The surface that this binder covers on the 8-oxo-dGTP diphosphatase of Bdellovibrio is assembled from several strands, the loops beside them and a few helical residues. It presents a mixture of aliphatic, aromatic and charged side chains.

The target sequence is: MTKQPVLVVAAVIQRQEDPEGRILVVRRGPDQSGAGFWEFPGGKVEAGEAPEQALAREITEELALNIRVHDLIGEVDFAYPSKTIRLRVYWASVKGGEDLVLTEHDDFRWQRAEEIDVMSLSAADRPFVEKILNGYGKR

The binder is a nanobody (VHH), with the starting sequence: EVQLVESGGGLVQPGRSLTLSCAASGFTVESTYMGWYRQAPGKQRELVAAIEFGGTGYADSVKGRFTISRDNAKNSIYLQMNSLRPEDTALYYCAANEDPEEKGLYWGQGTQVTVSS

None of these binders has been made or assayed, and all structures and outcomes are computed. Residues are numbered sequentially along each chain, not by an antibody convention. Each variant is compared with the parent sequence, meaning the best design up to that point.

Pro100Phe alters CDR3, the third binding loop, of a starting design that cannot be placed reliably on the target, so the proline has no assignable contacts. In this binder, the substitution does not appreciably alter predicted binding. The phenylalanine is modelled against target Val8, Tyr80 and Ile85, but these plausible hydrophobic contacts bring no clear advantage. Pro100 stays.

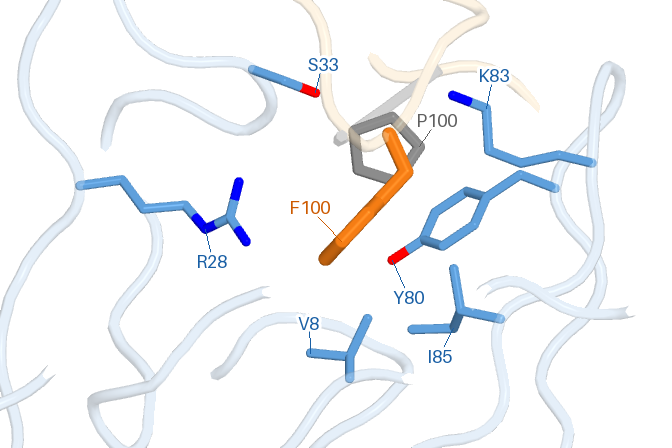
Pro100Phe is shown with the old side chain in gray, the new one in orange and target residues, including Val8, Tyr80 and Ile85, in blue. Dashes in these pictures mark polar contacts in a single prediction; the text goes by what most predictions agree on, which may be fewer bonds.

Glu101Leu changes the adjacent residue, whose contacts in the starting design are likewise undefined. Following this substitution, the target is predicted to be bound far better than by the parent sequence. The leucine lies against target Val6, Val8 and Ile85, together with Lys44 and Lys83. Although the lysines might suggest a home for an acid, their methylene groups can extend a nonpolar patch. Leucine probably covers this patch without the cost of stripping water from a carboxylate. Glu101Leu is carried forward.

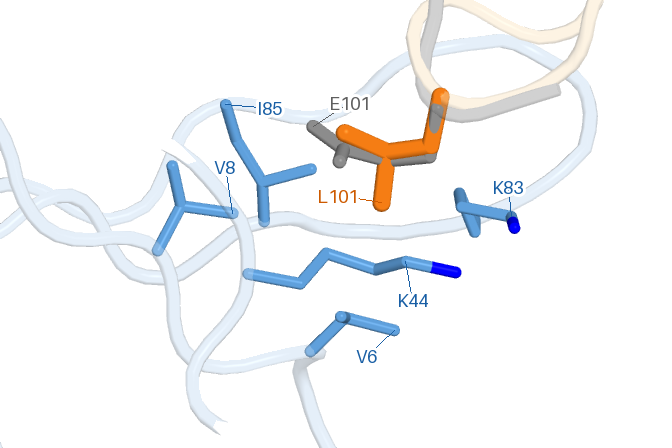
Glu101Leu is shown with target Val6, Val8, Lys44, Lys83 and Ile85.

Tyr33Met replaces a CDR1 tyrosine that rests on target Gly34, Ala35 and Phe37 and forms a hydrogen bond to the Ala35 backbone. The predicted consequence is that binding deteriorates sharply. The variant no longer has a dependable position on the target. Methionine is hydrophobic but offers neither a flat ring nor a hydroxyl, and this stretch of the target probably depends on one or both. Tyr33 is retained.

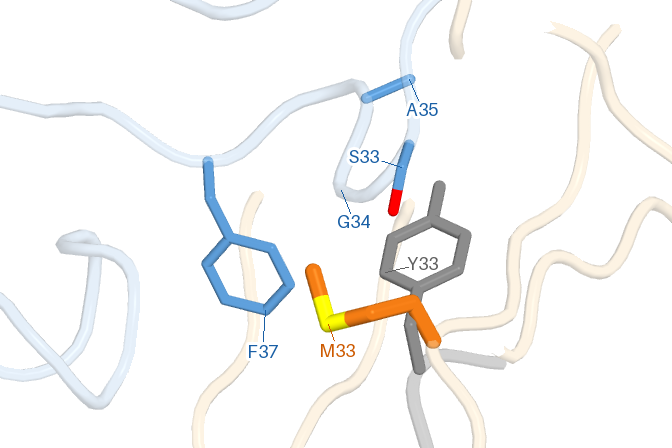
Tyr33Met is shown with target Ser33, Gly34, Ala35 and Phe37.

Gly55Arg adds a long, cationic side chain in CDR2, where glycine only grazes target Phe37, Met119 and Arg126. As long as this substitution is included, the binder is expected to underperform the parent sequence. The arginine contacts those residues as well as Leu121 and Ser122, and donates hydrogen bonds to the backbone of Met119 and Leu121. However, its charge lies close to that of target Arg126, which loses its hydrogen bonds to the binder backbone at Glu52 and Phe53. Repulsion and the lost bonds may outweigh the added packing. Gly55 stays.

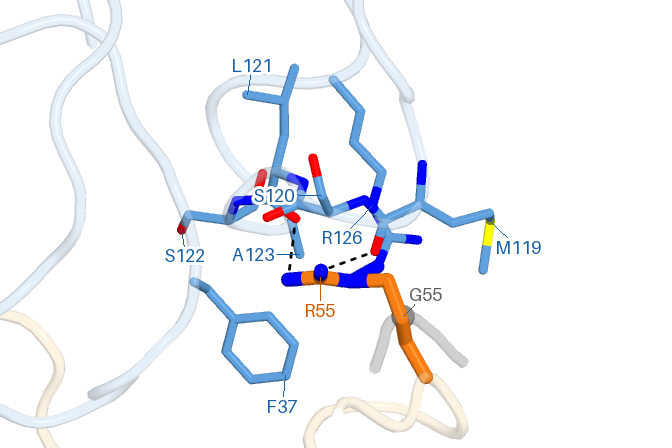
Gly55Arg is shown with target Phe37, Met119, Leu121, Ser122 and Arg126.

Ser31Phe enlarges a CDR1 residue in marginal contact with target Pro81. In this binder, the change leaves predicted binding essentially unaltered. The phenyl ring settles against the proline, a common pairing in proteins, but the contact may be too peripheral to matter much. The parent sequence keeps serine.

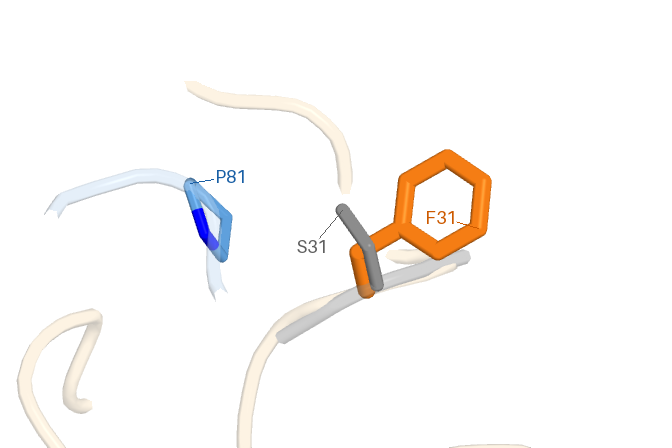
Ser31Phe is shown with target Pro81.

Gly55Trp puts a bulky, neutral ring in place of the glycine that skirts target Phe37, Met119 and Arg126. Following this substitution, the target is predicted to be bound less well than by the parent sequence. Tryptophan lies on target Met119, Ala123 and Arg126, yet the backbone bonds from binder Glu52 and Phe53 to Arg126 disappear again, as does that from binder Glu98 to target Ser82. Since arginine and tryptophan both do harm, bulk or the loss of glycine's backbone freedom is a likelier common cause than charge. Glycine is kept.

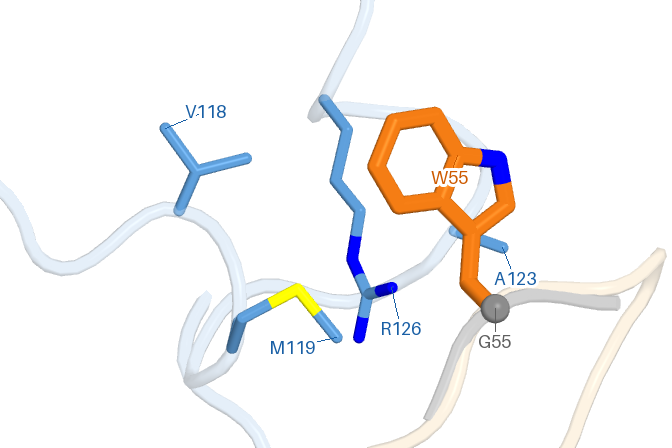
Gly55Trp is shown with target Val118, Met119, Ala123 and Arg126, the old binder being superimposed on the new pose.

Phe53His alters a CDR2 ring that nestles against target Phe78, Tyr80 and Ala123 while its backbone bonds to Arg126. The computed result is that binding deteriorates. Histidine preserves the backbone bond and the contacts with Phe78 and Ala123, but loses Tyr80. The smaller, more polar ring is presumably a poorer partner for this aromatic cluster, and Phe53 remains.

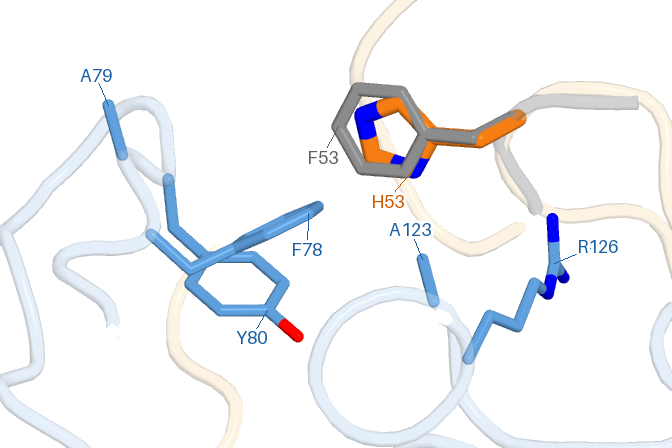
Phe53His is shown with target Phe78, Tyr80, Ala123 and Arg126.

Glu102Ala shortens a CDR3 residue that makes only glancing contact with target Ser33 and Lys83. With alanine in place, the binder is expected to outbind the parent sequence. Ala102 forms a main-chain hydrogen bond with the backbone of target Ser33, against which binder Tyr33 now also packs. The framework engages target Asp31, with Tyr37 bonding to its backbone and Arg45 forming a salt bridge, although binder Leu101 loses contact with target Lys83. Removing a large, little-used side chain probably lets the binder seat more closely along this target loop. Glu102Ala joins the parent sequence.

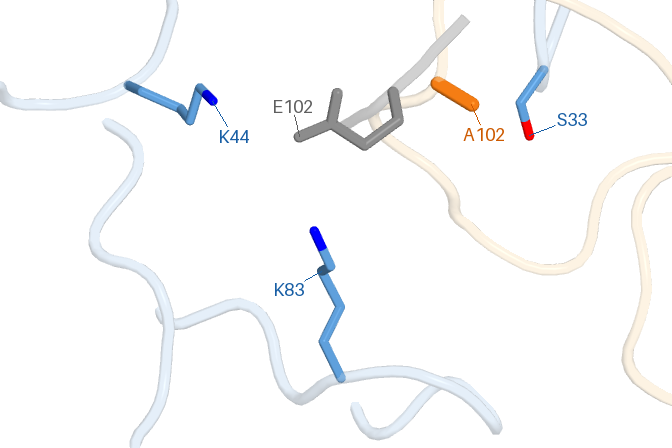
Glu102Ala is shown with target Ser33, Lys44 and Lys83.

Glu52Leu removes the charge from a CDR2 residue that leans on target Phe37 and bonds through its backbone to Arg126. In this binder, the substitution has no clear effect on predicted binding. Leucine maintains both interactions, which suggests that the carboxylate contributes little on balance. Glu52 is left in place.

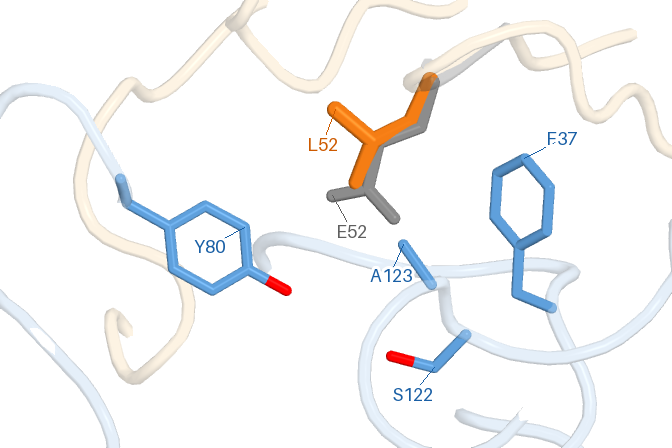
Glu52Leu is shown with target Phe37, Tyr80, Ser122 and Ala123.

Ala102Tyr introduces a large ring where the binder's main chain pairs with that of target Ser33. Following this substitution, the target is predicted to be bound far worse than by the parent sequence. Tyrosine scarcely reaches Ser33, and the backbone pairing is gone. Binder Tyr37 shifts its hydrogen bond from target Asp31 to Pro30, the salt bridge from binder Arg45 breaks, and binder Ser31 comes away from target Pro81. Much of what accompanied alanine is thus undone, supporting the inference that close approach requires a small residue here. Ala102 is retained.

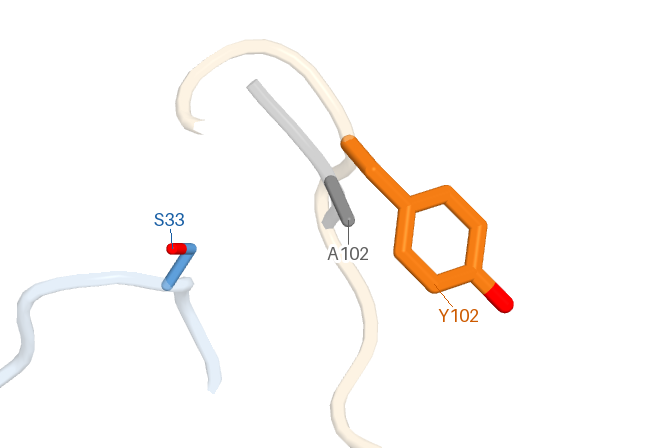
Ala102Tyr is shown with target Ser33.

Glu98Asp removes a methylene group from a CDR3 residue whose backbone bonds to target Ser82. The prediction is that binding deteriorates. Aspartate keeps that bond and adds contact with target Pro81. Farther away, binder Tyr37 and Arg45 lose their polar links to target Asp31, and binder Leu47 leaves target Ala35. These framework losses may outweigh the packing gained, though the contacts do not explain how so small a change causes them. Glu98 stays.

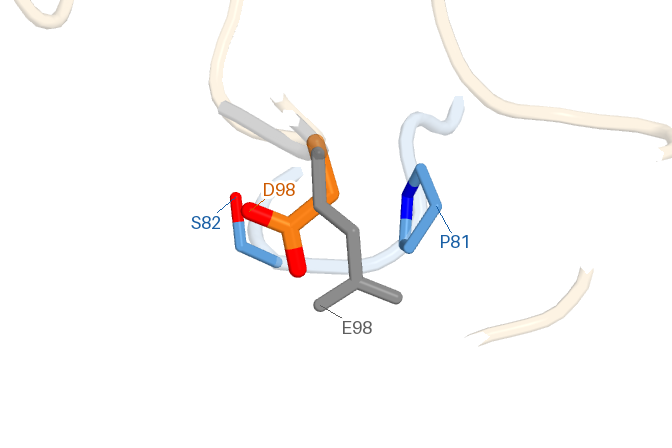
Glu98Asp is shown with target Pro81 and Ser82.

Leu101Phe exchanges the leucine, which in the present parent sequence rests on target Lys44 and Ile85, for an aromatic residue. With this substitution included, the binder is expected to track the parent sequence closely. The ring keeps both contacts and also reaches target Val6, Val8 and Lys83. The patch appears to reward nonpolar character more than a particular shape or extra area. Leucine is kept.

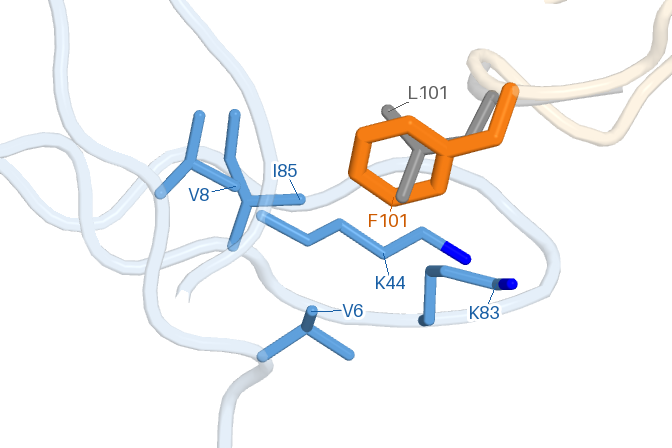
Leu101Phe is shown with target Val6, Val8, Lys44, Lys83 and Ile85.

Glu52Met places a flexible, neutral chain where glutamate contacts target Phe37 and, through its backbone, Arg126. In this binder, methionine leaves modelled binding about the same. It retains both interactions and adds contact with target Ser122. With glutamate, leucine and methionine all comparable, the position seems tolerant of side chains that can lie against Phe37. The parent sequence is unchanged.

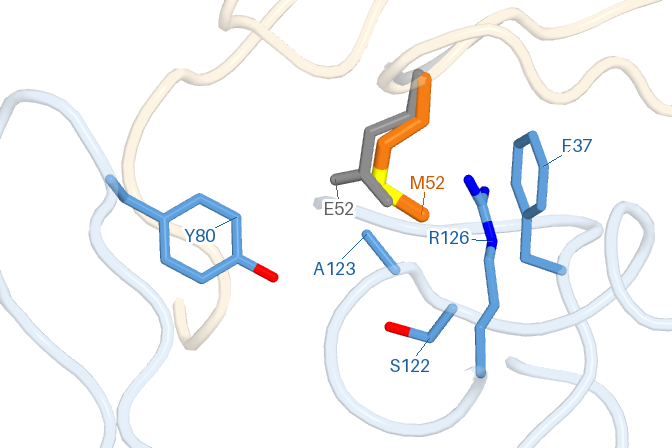
Glu52Met is shown with target Phe37, Tyr80, Ser122, Ala123 and Arg126.

Gly57Ala adds a methyl group to a CDR2 residue that just brushes target Phe37. Following this substitution, the target is predicted to be bound better than by the parent sequence. Alanine fits against target Gly36 and Phe37, although the backbone of binder Phe53 gives up its bond to target Arg126. The methyl group probably fills a small gap and may also steady the binder's backbone. Gly57Ala is carried forward.

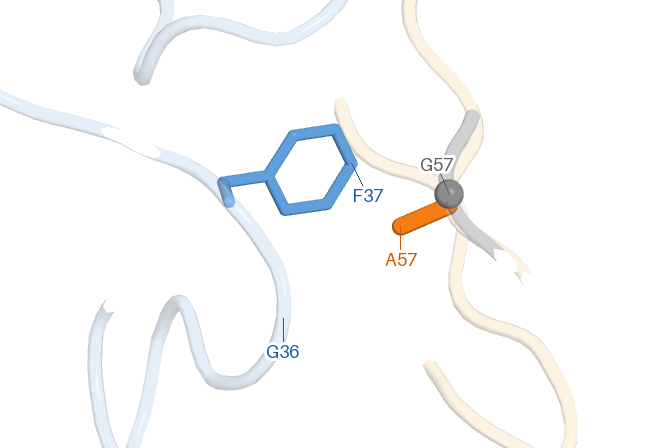
Gly57Ala is shown with target Gly36 and Phe37.

Pro100Tyr replaces a proline that now sits against target Tyr80, Lys83 and Ile85, with a backbone hydrogen bond to Arg28. The computed outcome is that binding deteriorates. Tyrosine keeps the bond and adds packing against Arg28, but loses Lys83, while neighbouring binder Leu101 parts from target Ile85. The larger residue may disturb a loop shape that proline supports. Pro100 is retained.

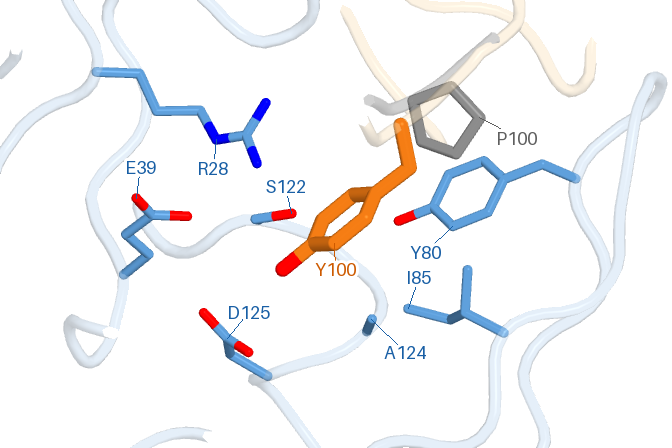
Pro100Tyr is shown with target residues including Arg28, Tyr80 and Ile85.

Pro100Met puts a flexible chain in place of the same proline, which contacts target Arg28, Tyr80, Lys83 and Ile85. As long as methionine is present, the binder is expected to underperform the parent sequence. Contact with Lys83 is again lost. Binder Glu52 and Phe53 gain hydrogen bonds, but binder Tyr33, Phe53 and Glu98 lose their links to target Ser33, Tyr80 and Ser82, respectively. Proline's compact, rigid ring probably helps organize the interface, and it stays. The neutral result with phenylalanine may reflect a starting design that had no settled fit to disturb.

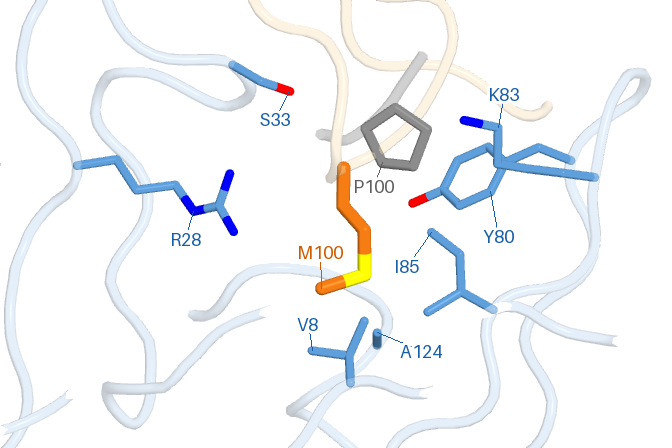
Pro100Met is shown with target residues including Arg28, Ser33, Tyr80, Lys83 and Ile85.

The best design of the series is Gly57Ala + Glu101Leu + Glu102Ala, which has a confidently modelled interface and is predicted to bind far better than the starting design.

Its sequence is: EVQLVESGGGLVQPGRSLTLSCAASGFTVESTYMGWYRQAPGKQRELVAAIEFGGTAYADSVKGRFTISRDNAKNSIYLQMNSLRPEDTALYYCAANEDPLAKGLYWGQGTQVTVSS

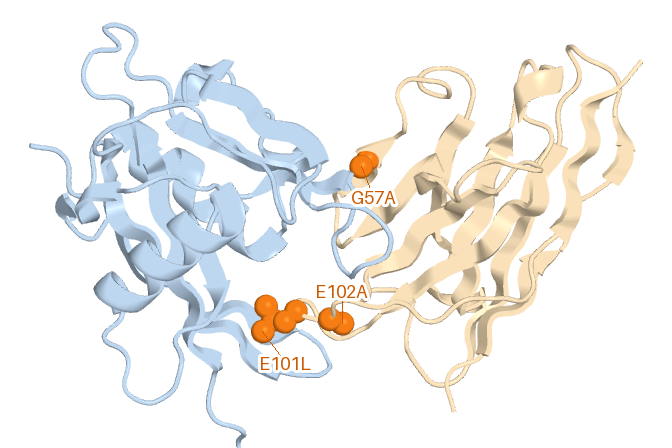
The whole final complex is shown with the target in pale blue, the binder in pale orange and the side chains that differ from the start as orange spheres.

Against this target, the predictions favor a binder with a nonpolar side chain, leucine or phenylalanine, at position 101 to cover the patch around target Val8 and Ile85. They also favor tyrosine at binder position 33, along the target stretch from Ser33 to Phe37, and phenylalanine at 53, against target Phe78 and Tyr80. Around these anchors, compact residues fare best: proline at 100, glycine at 55, and alanine at 57 and 102. Alanine at 102, with glutamate retained at 98, goes with the engagement of target Asp31 by framework Tyr37 and Arg45.

Binder positions 31 and 52 accept the substitutions examined without predicted gain. The changes to avoid are an acid at 101, large side chains at 55 or 102, a shorter acid at 98, methionine at 33, histidine at 53, and tyrosine or methionine at 100. Additional contact at one residue is a poor guide to predicted affinity, because it can come at the expense of backbone hydrogen bonds and packing elsewhere in the interface.